# Reading a minibinder interface with lumazine synthase

The target is 6,7-dimethyl-8-ribityllumazine synthase from Verrucomicrobiota: MKPAIGIAASLFNKEYVDGLIDCALLHLKGCAVDIVRVPGAFELPLATQRLLARKDIRAVIAFGVIWQGRTAHADLIGQAATRALMDLMLRFDKPVIHQILMVRTEAQAKARCFGKTLNRGTEAAHAVKHLLSMDGTSPKSKISKLQ

The starting design is a 94-residue minibinder: SYAELDEIDQILFDLDDETLNEVMKNLFELMLRLDDNPDMTKEEDEKLIEKILKRIEKVLKEKGVDSEEAQEILRQLREVLRRVAKGRRERAKQ

In silico complex, binder last:
Amino acid sequence: MKPAIGIAASLFNKEYVDGLIDCALLHLKGCAVDIVRVPGAFELPLATQRLLARKDIRAVIAFGVIWQGRTAHADLIGQAATRALMDLMLRFDKPVIHQILMVRTEAQAKARCFGKTLNRGTEAAHAVKHLLSMDGTSPKSKISKLQ
Amino acid sequence: SYAELDEIDQILFDLDDETLNEVMKNLFELMLRLDDNPDMTKEEDEKLIEKILKRIEKVLKEKGVDSEEAQEILRQLREVLRRVAKGRRERAKQ
């Protein structure tokens, strides 16, 4: 079974979330990547759980964008999803990279999701590679086999 | 290197949303210019940073940010932006 990296990504705020995915994929070339889309951030823990249950999935990145402070509901969703993702990482003993962005303004969202210099997708890809090197599996060995 | 966005968020944390949005427009413009111009020298990068910081200073003044607070924001942004530009130049040489 070939190792793969899972991406769970919300469709809400699709333009911004797609920018995160695109940038992450640039830094995961040579890796098998499986992308699952869900309606919004509330569903990210479910998609992450389903990916983590697969033996071939070694890590999951969760991407979402939430407009912070527009409603108490949106803020509660962000907090609940964050807690759920941490629990899943510990339960499955596999890296889960949290990149559910809580943004206050459009310009802030653009800076984090578009371009290259400050894109959070790059950070996510690097975090995956780092964590895989720590858990007793060589990311060099396992990542090269994903090609 | 990727911690710089978190540092920028911390520096700007207490700004209201309207002020934050205007500051972030200027920072995003700077980042795009750095992305599009990998050949810029240290001197050119620093000139661009200072130009952007003067625009940010104007925004902070127009939005009523206290003068002492505005100068501390600008000081911290200058330090972070210089590190961002340096990292960009170093990656462009590889």

The site runs from the target's Arg104 to Glu123, across helices and loops. It mixes positive side chains (Arg104, Lys110, Arg112, Arg120) with nonpolar ones (Ala107, Ala111, Phe114, Leu118), and the binder faces it with helices 1 and 2.

Every structure and binding outcome here is computed, and nothing is measured. Each round makes substitutions in the best design so far, called the reference.

## Along binder helix 2

Problem 1. Tighter or looser binding after M24E?

Solution. Tighter, by prediction. The binder's Met24 rests against the target's Ala107 and Gln108. Glutamate keeps both contacts and adds a salt bridge to the target's Arg112, which probably explains the gain. This variant becomes the reference.

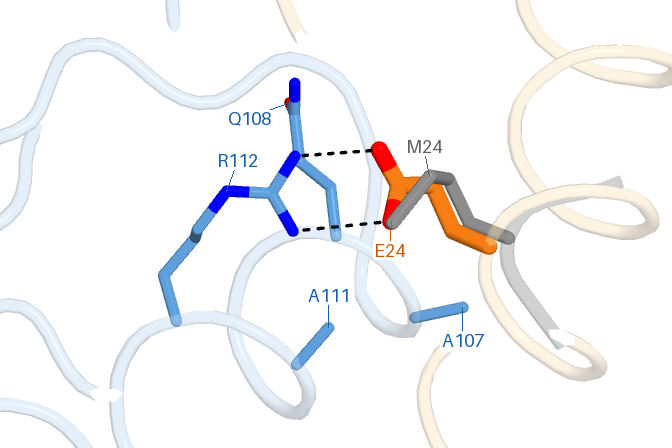
M24E beside the target's Ala107, Gln108 and Arg112, with the old side chain gray, the new one orange and target residues blue. Only one of the repeated predictions is pictured each time, with dashes for its possible hydrogen bonds; some don't hold up in repeat predictions, and the text doesn't count them.

Problem 2. Suppose you are considering ordering the D36E variant. Does it bind better or worse than the reference?

Solution. Neither; predicted binding is about the same. Binder position 36 makes no lasting contact with the target as either acid, so the extra length seems to offer nothing. The reference keeps Asp36.

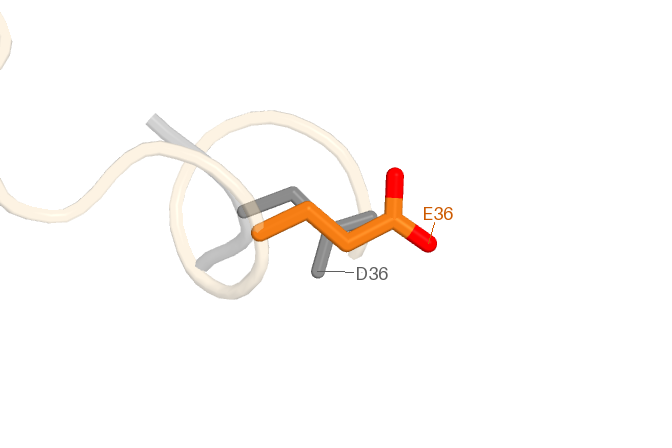
D36E, with no target residue near enough to draw.

Problem 3. If E24R and F28L go into the binder, is the complex more or less stable?

Solution. It is predicted to be far less stable, and the binder cannot be placed reliably. Arginine at 24 would face the target's Arg112 with a like charge. Leucine at 28 removes the ring that covers the target's Lys110, Ala111 and Phe114. Either or both could be responsible.

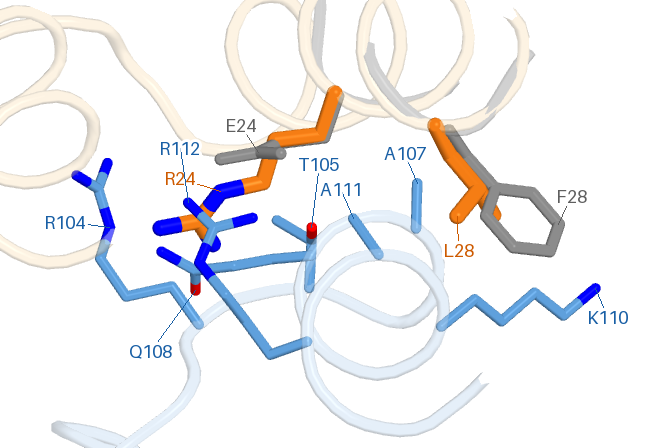
E24R and F28L laid onto the reference pose, near the target's Ala107, Lys110, Ala111 and Arg112.

Problem 4. Tighter or looser after L20W and F28T?

Solution. Much looser in the prediction, with no trustworthy bound arrangement. The binder's Leu20 lies against the target's Arg104 and Thr105, where tryptophan may be too bulky. Small, polar threonine probably cannot cover the surface that the binder's Phe28 does. The round does not separate these effects.

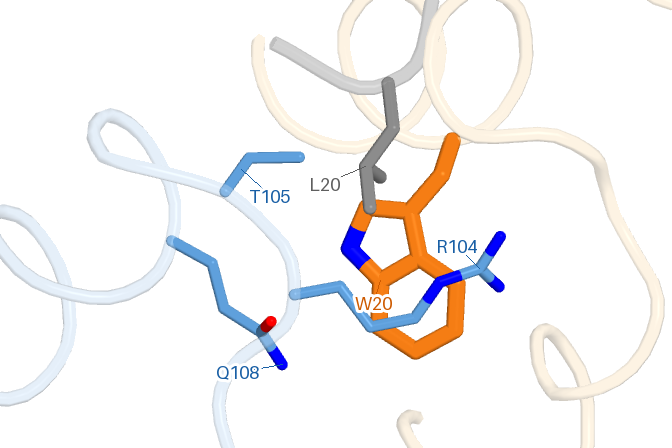
L20W beside the target's Arg104, Thr105 and Gln108.

## Across binder helices 1 and 2

Problem 5. Would a variant ordered with L5K and F13H bind better or worse?

Solution. Far worse, by prediction, and its placement is uncertain. The binder's Leu5 sits against the target's Leu118 and Arg120, so lysine would bring a positive charge to a nonpolar contact beside an arginine. The binder's Phe13 hydrogen bonds to the target's Arg104 through its backbone, which histidine could also do. That makes L5K the likelier cause, though it is not tested alone.

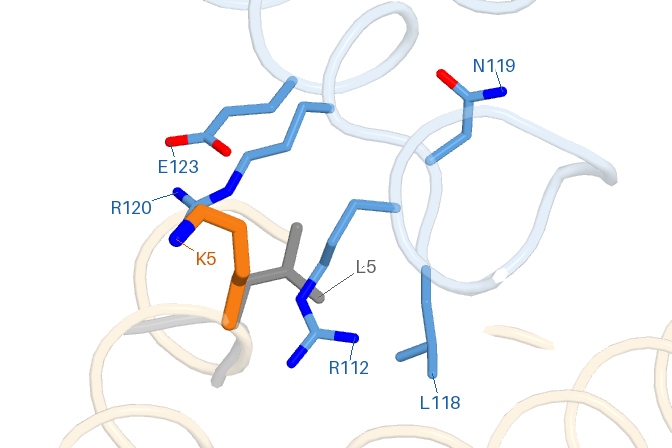
L5K laid onto the reference pose, near the target's Arg112, Leu118 and Arg120.

Problem 6. Is the complex more or less stable with D9Q and M31V?

Solution. Much less stable, as computed, with no dependable model of the interface. The binder's Asp9 forms salt bridges with the target's Arg112 and Arg120, which neutral glutamine cannot do. Valine also has less reach than the binder's Met31, which meets the target's loop at Gly115, Thr117 and Leu118. Either loss might matter.

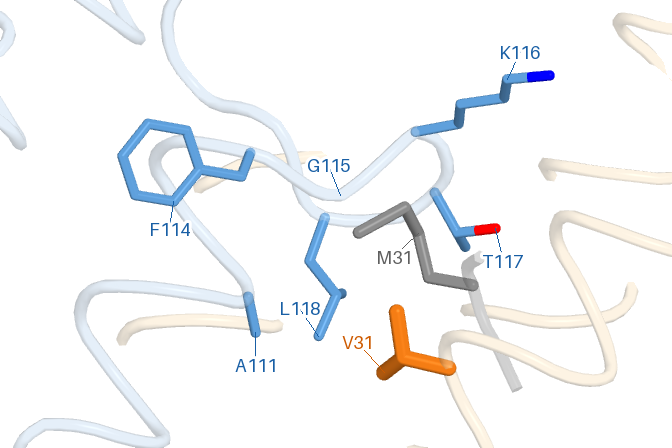
M31V beside the target's Gly115, Thr117 and Leu118.

Problem 7. Do K25E, F28Y and L60F tighten or loosen binding?

Solution. They tighten predicted binding. Binder position 25 still touches the target's Ala107, and as glutamate it gains a salt bridge to the target's Lys110. Tyrosine at 28 keeps the ring's contacts with the target's Lys110, Ala111 and Phe114. Position 60, in binder helix 3, has no persistent target contact before or after. The salt bridge is a plausible explanation, but the credit cannot be divided. All three substitutions enter the reference.

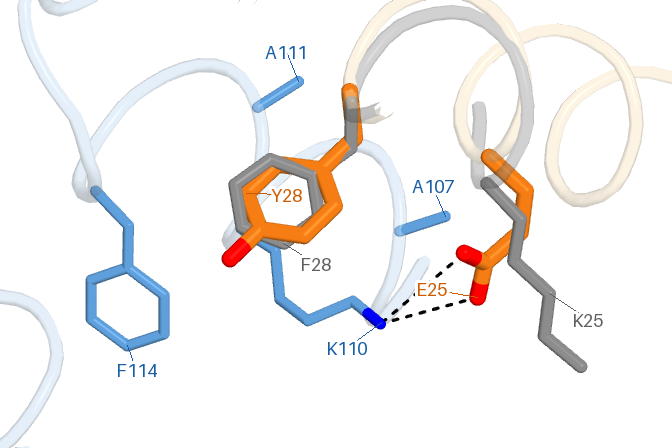
F28Y and K25E beside the target's Ala107, Lys110, Ala111 and Phe114.

Problem 8. You could order D9E with L27M. Better or worse than the reference?

Solution. Worse; predicted binding drops. Glutamate at binder position 9 keeps the salt bridge to the target's Arg120 but loses the one to Arg112. Binder position 27 only grazes the target's Leu118 with either side chain. This suggests that length matters at 9 as well as charge, although L27M may contribute.

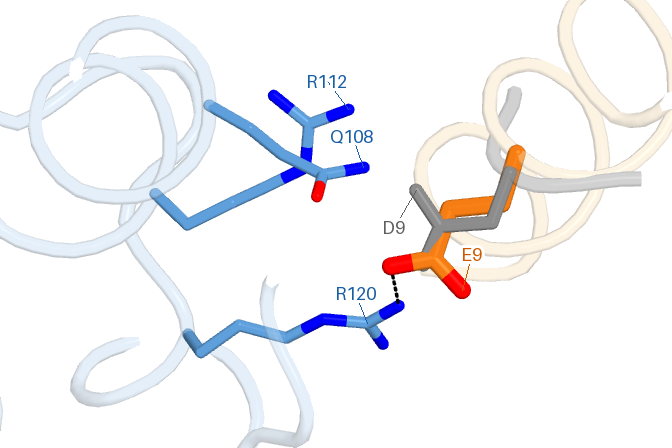
D9E beside the target's Gln108, Arg112 and Arg120.

Problem 9. Would Y2F, L20F and E25Q make the complex more or less stable?

Solution. Far less stable, the prediction says. The binder's Gln25 loses the salt bridge to the target's Lys110, while its Phe20 keeps leucine's contacts and also reaches the target's Gln108. Binder residue 2 stays on the target's Glu123 but trades His126 and Ala127 for Ile97, Gln99 and Ala124.

Elsewhere, the binder's Asp9 gains a hydrogen bond to the target's Gln108, and the binder's Leu5 and Asp6 no longer sit close to the target's Glu123. The lost bridge and a shifted fit may both be costly, but the contacts do not clearly explain so large a drop.

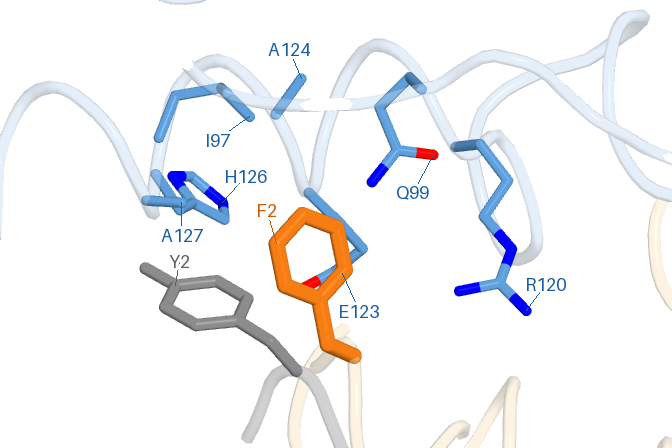
Y2F among the target's Ile97, Gln99, Glu123, Ala124, His126 and Ala127.

Problem 10. Tighter or looser with D9K?

Solution. Far looser, as modelled, and no convincing complex emerges. Lysine replaces the acid that pairs with the target's Arg112 and Arg120, presumably turning attraction into repulsion. The reference keeps Asp9.

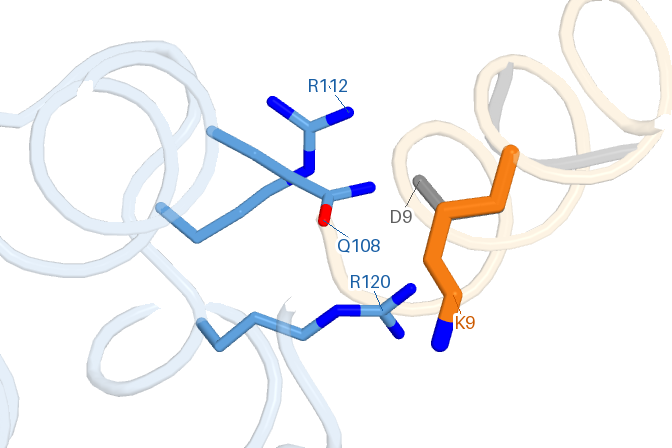
D9K laid onto the reference pose, near the target's Gln108, Arg112 and Arg120.

## Around the target's Leu118 and Glu123

Problem 11. If you order A3S with M31I, should you expect better or worse binding?

Solution. Better; predicted binding improves. In the binder's opening loop, Ala3 has no consistent partner, whereas serine hydrogen bonds to the target's Glu123. Isoleucine at 31 keeps the target's Leu118 and gains Ala111, giving up Phe114, Gly115 and Thr117. The binder's Tyr2 also loses touch with the target's His126. The new hydrogen bond, a more compact nonpolar fit, or both may outweigh those losses. Both substitutions join the reference.

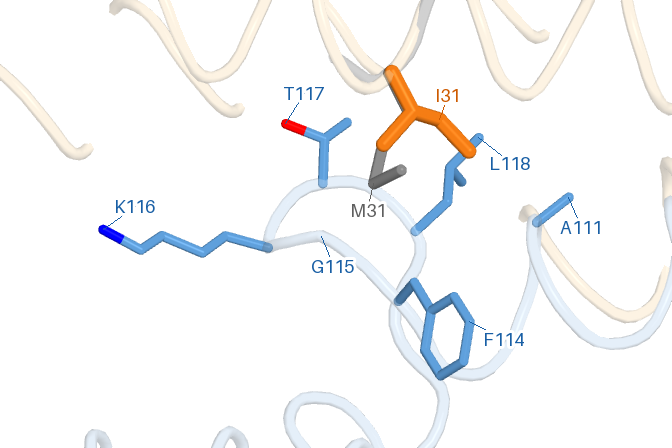
M31I beside the target's Ala111, Phe114, Thr117 and Leu118.

Problem 12. With I31F in the binder, is the complex more or less stable?

Solution. About equally stable, by prediction. Phenylalanine meets the target's Ala111 and Leu118 just as isoleucine does, so this spot appears to accept a larger nonpolar group without rewarding it. The reference keeps Ile31.

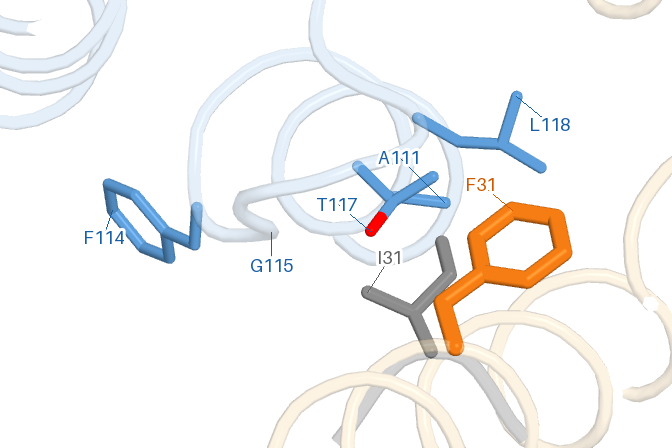
I31F beside the target's Ala111, Phe114 and Leu118.

## Facing the target's arginines

Problem 13. Tighter or looser after S3V, E24K and R88E?

Solution. Predicted binding is much looser, with no settled position for the binder. Valine lacks the hydroxyl that bonds to the target's Glu123, and lysine at 24 would replace a salt bridge to the target's Arg112 with a like charge. Arg88, in binder helix 4, only brushes the target's Thr117. The result echoes round 3, though neither round isolates a positive charge at 24.

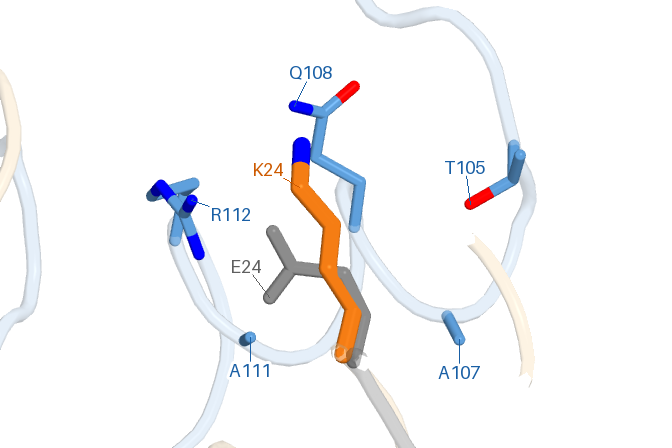
E24K laid onto the reference pose, near the target's Ala107, Gln108 and Arg112.

Problem 14. Now consider ordering D9Q alone. Does it bind better or worse?

Solution. Far worse; predicted binding falls sharply, and the binder has no reliable placement. Glutamine can form hydrogen bonds, but these apparently cannot replace aspartate's salt bridges to the target's Arg112 and Arg120. D9Q could therefore account for round 6 by itself, which leaves the effect of M31V unknown.

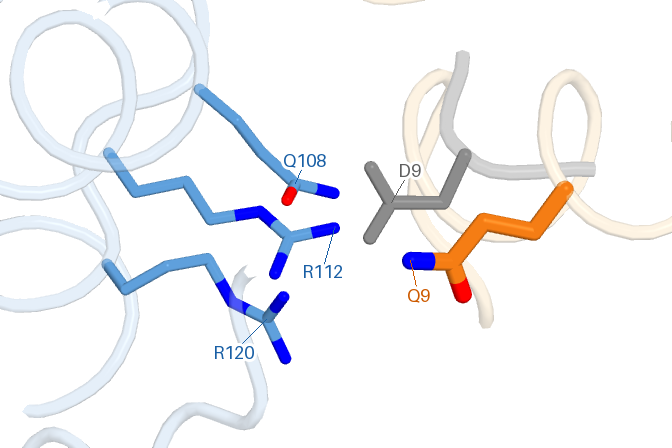
D9Q beside the target's Gln108, Arg112 and Arg120.

Problem 15. If L5R and L20F go in, is the complex more or less stable?

Solution. Much less stable in the prediction, with no credible bound structure. In the reference, the binder's Leu5 nestles against the target's Arg112, Leu118 and Arg120, where another arginine would probably be repelled. Phenylalanine at 20 may crowd the target's Arg104 and Thr105. Neither is tested alone, and neither is kept.

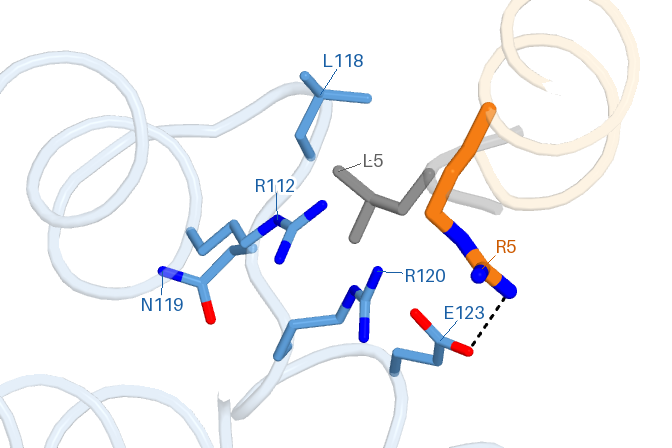
L5R beside the target's Arg112, Leu118 and Arg120.

## The whole interface

The best design comes from round 11 and carries A3S, M24E, K25E, F28Y, M31I and L60F. It is predicted to bind far better than the start, with a confidently modelled interface.

Its sequence is: SYSELDEIDQILFDLDDETLNEVEENLYELILRLDDNPDMTKEEDEKLIEKILKRIEKVFKEKGVDSEEAQEILRQLREVLRRVAKGRRERAKQ

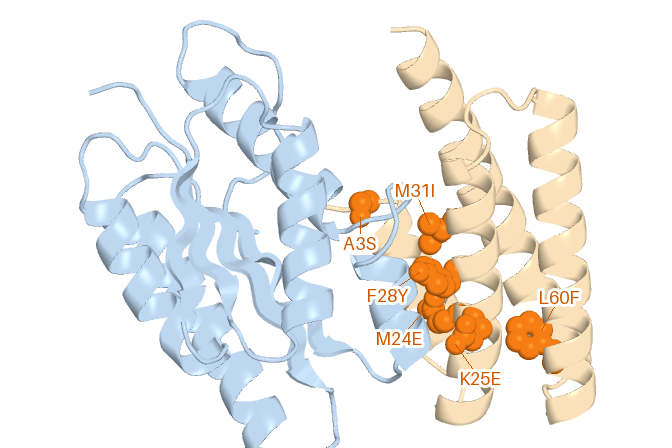
The final complex, with the target pale blue, the binder pale orange and the side chains that differ from the start as orange spheres.

The predictions favor a binder that meets this target's positive charges with well-placed acids. The clearest case is the binder's Asp9, paired with the target's Arg112 and Arg120. Glutamate is favored at binder position 24, also facing Arg112, and probably at 25, facing the target's Lys110. The binder's Asp6 and Asp17 add salt bridges, and its Asn21 and Asp35 add hydrogen bonds, though no round varies them.

Among those charges, the favored binder has leucine at 5 and 20, an aromatic ring at 28, and a nonpolar residue such as isoleucine or phenylalanine at 31. Serine at 3 offers a hydrogen bond to the target's Glu123.

Above all, the predictions argue against neutralizing or reversing the charge at binder position 9. With less certainty, because these substitutions come in combinations, they also disfavor a longer acid at 9, positive charges at 5 or 24, bulky rings at 20, and loss of the acid at 25 or the ring at 28.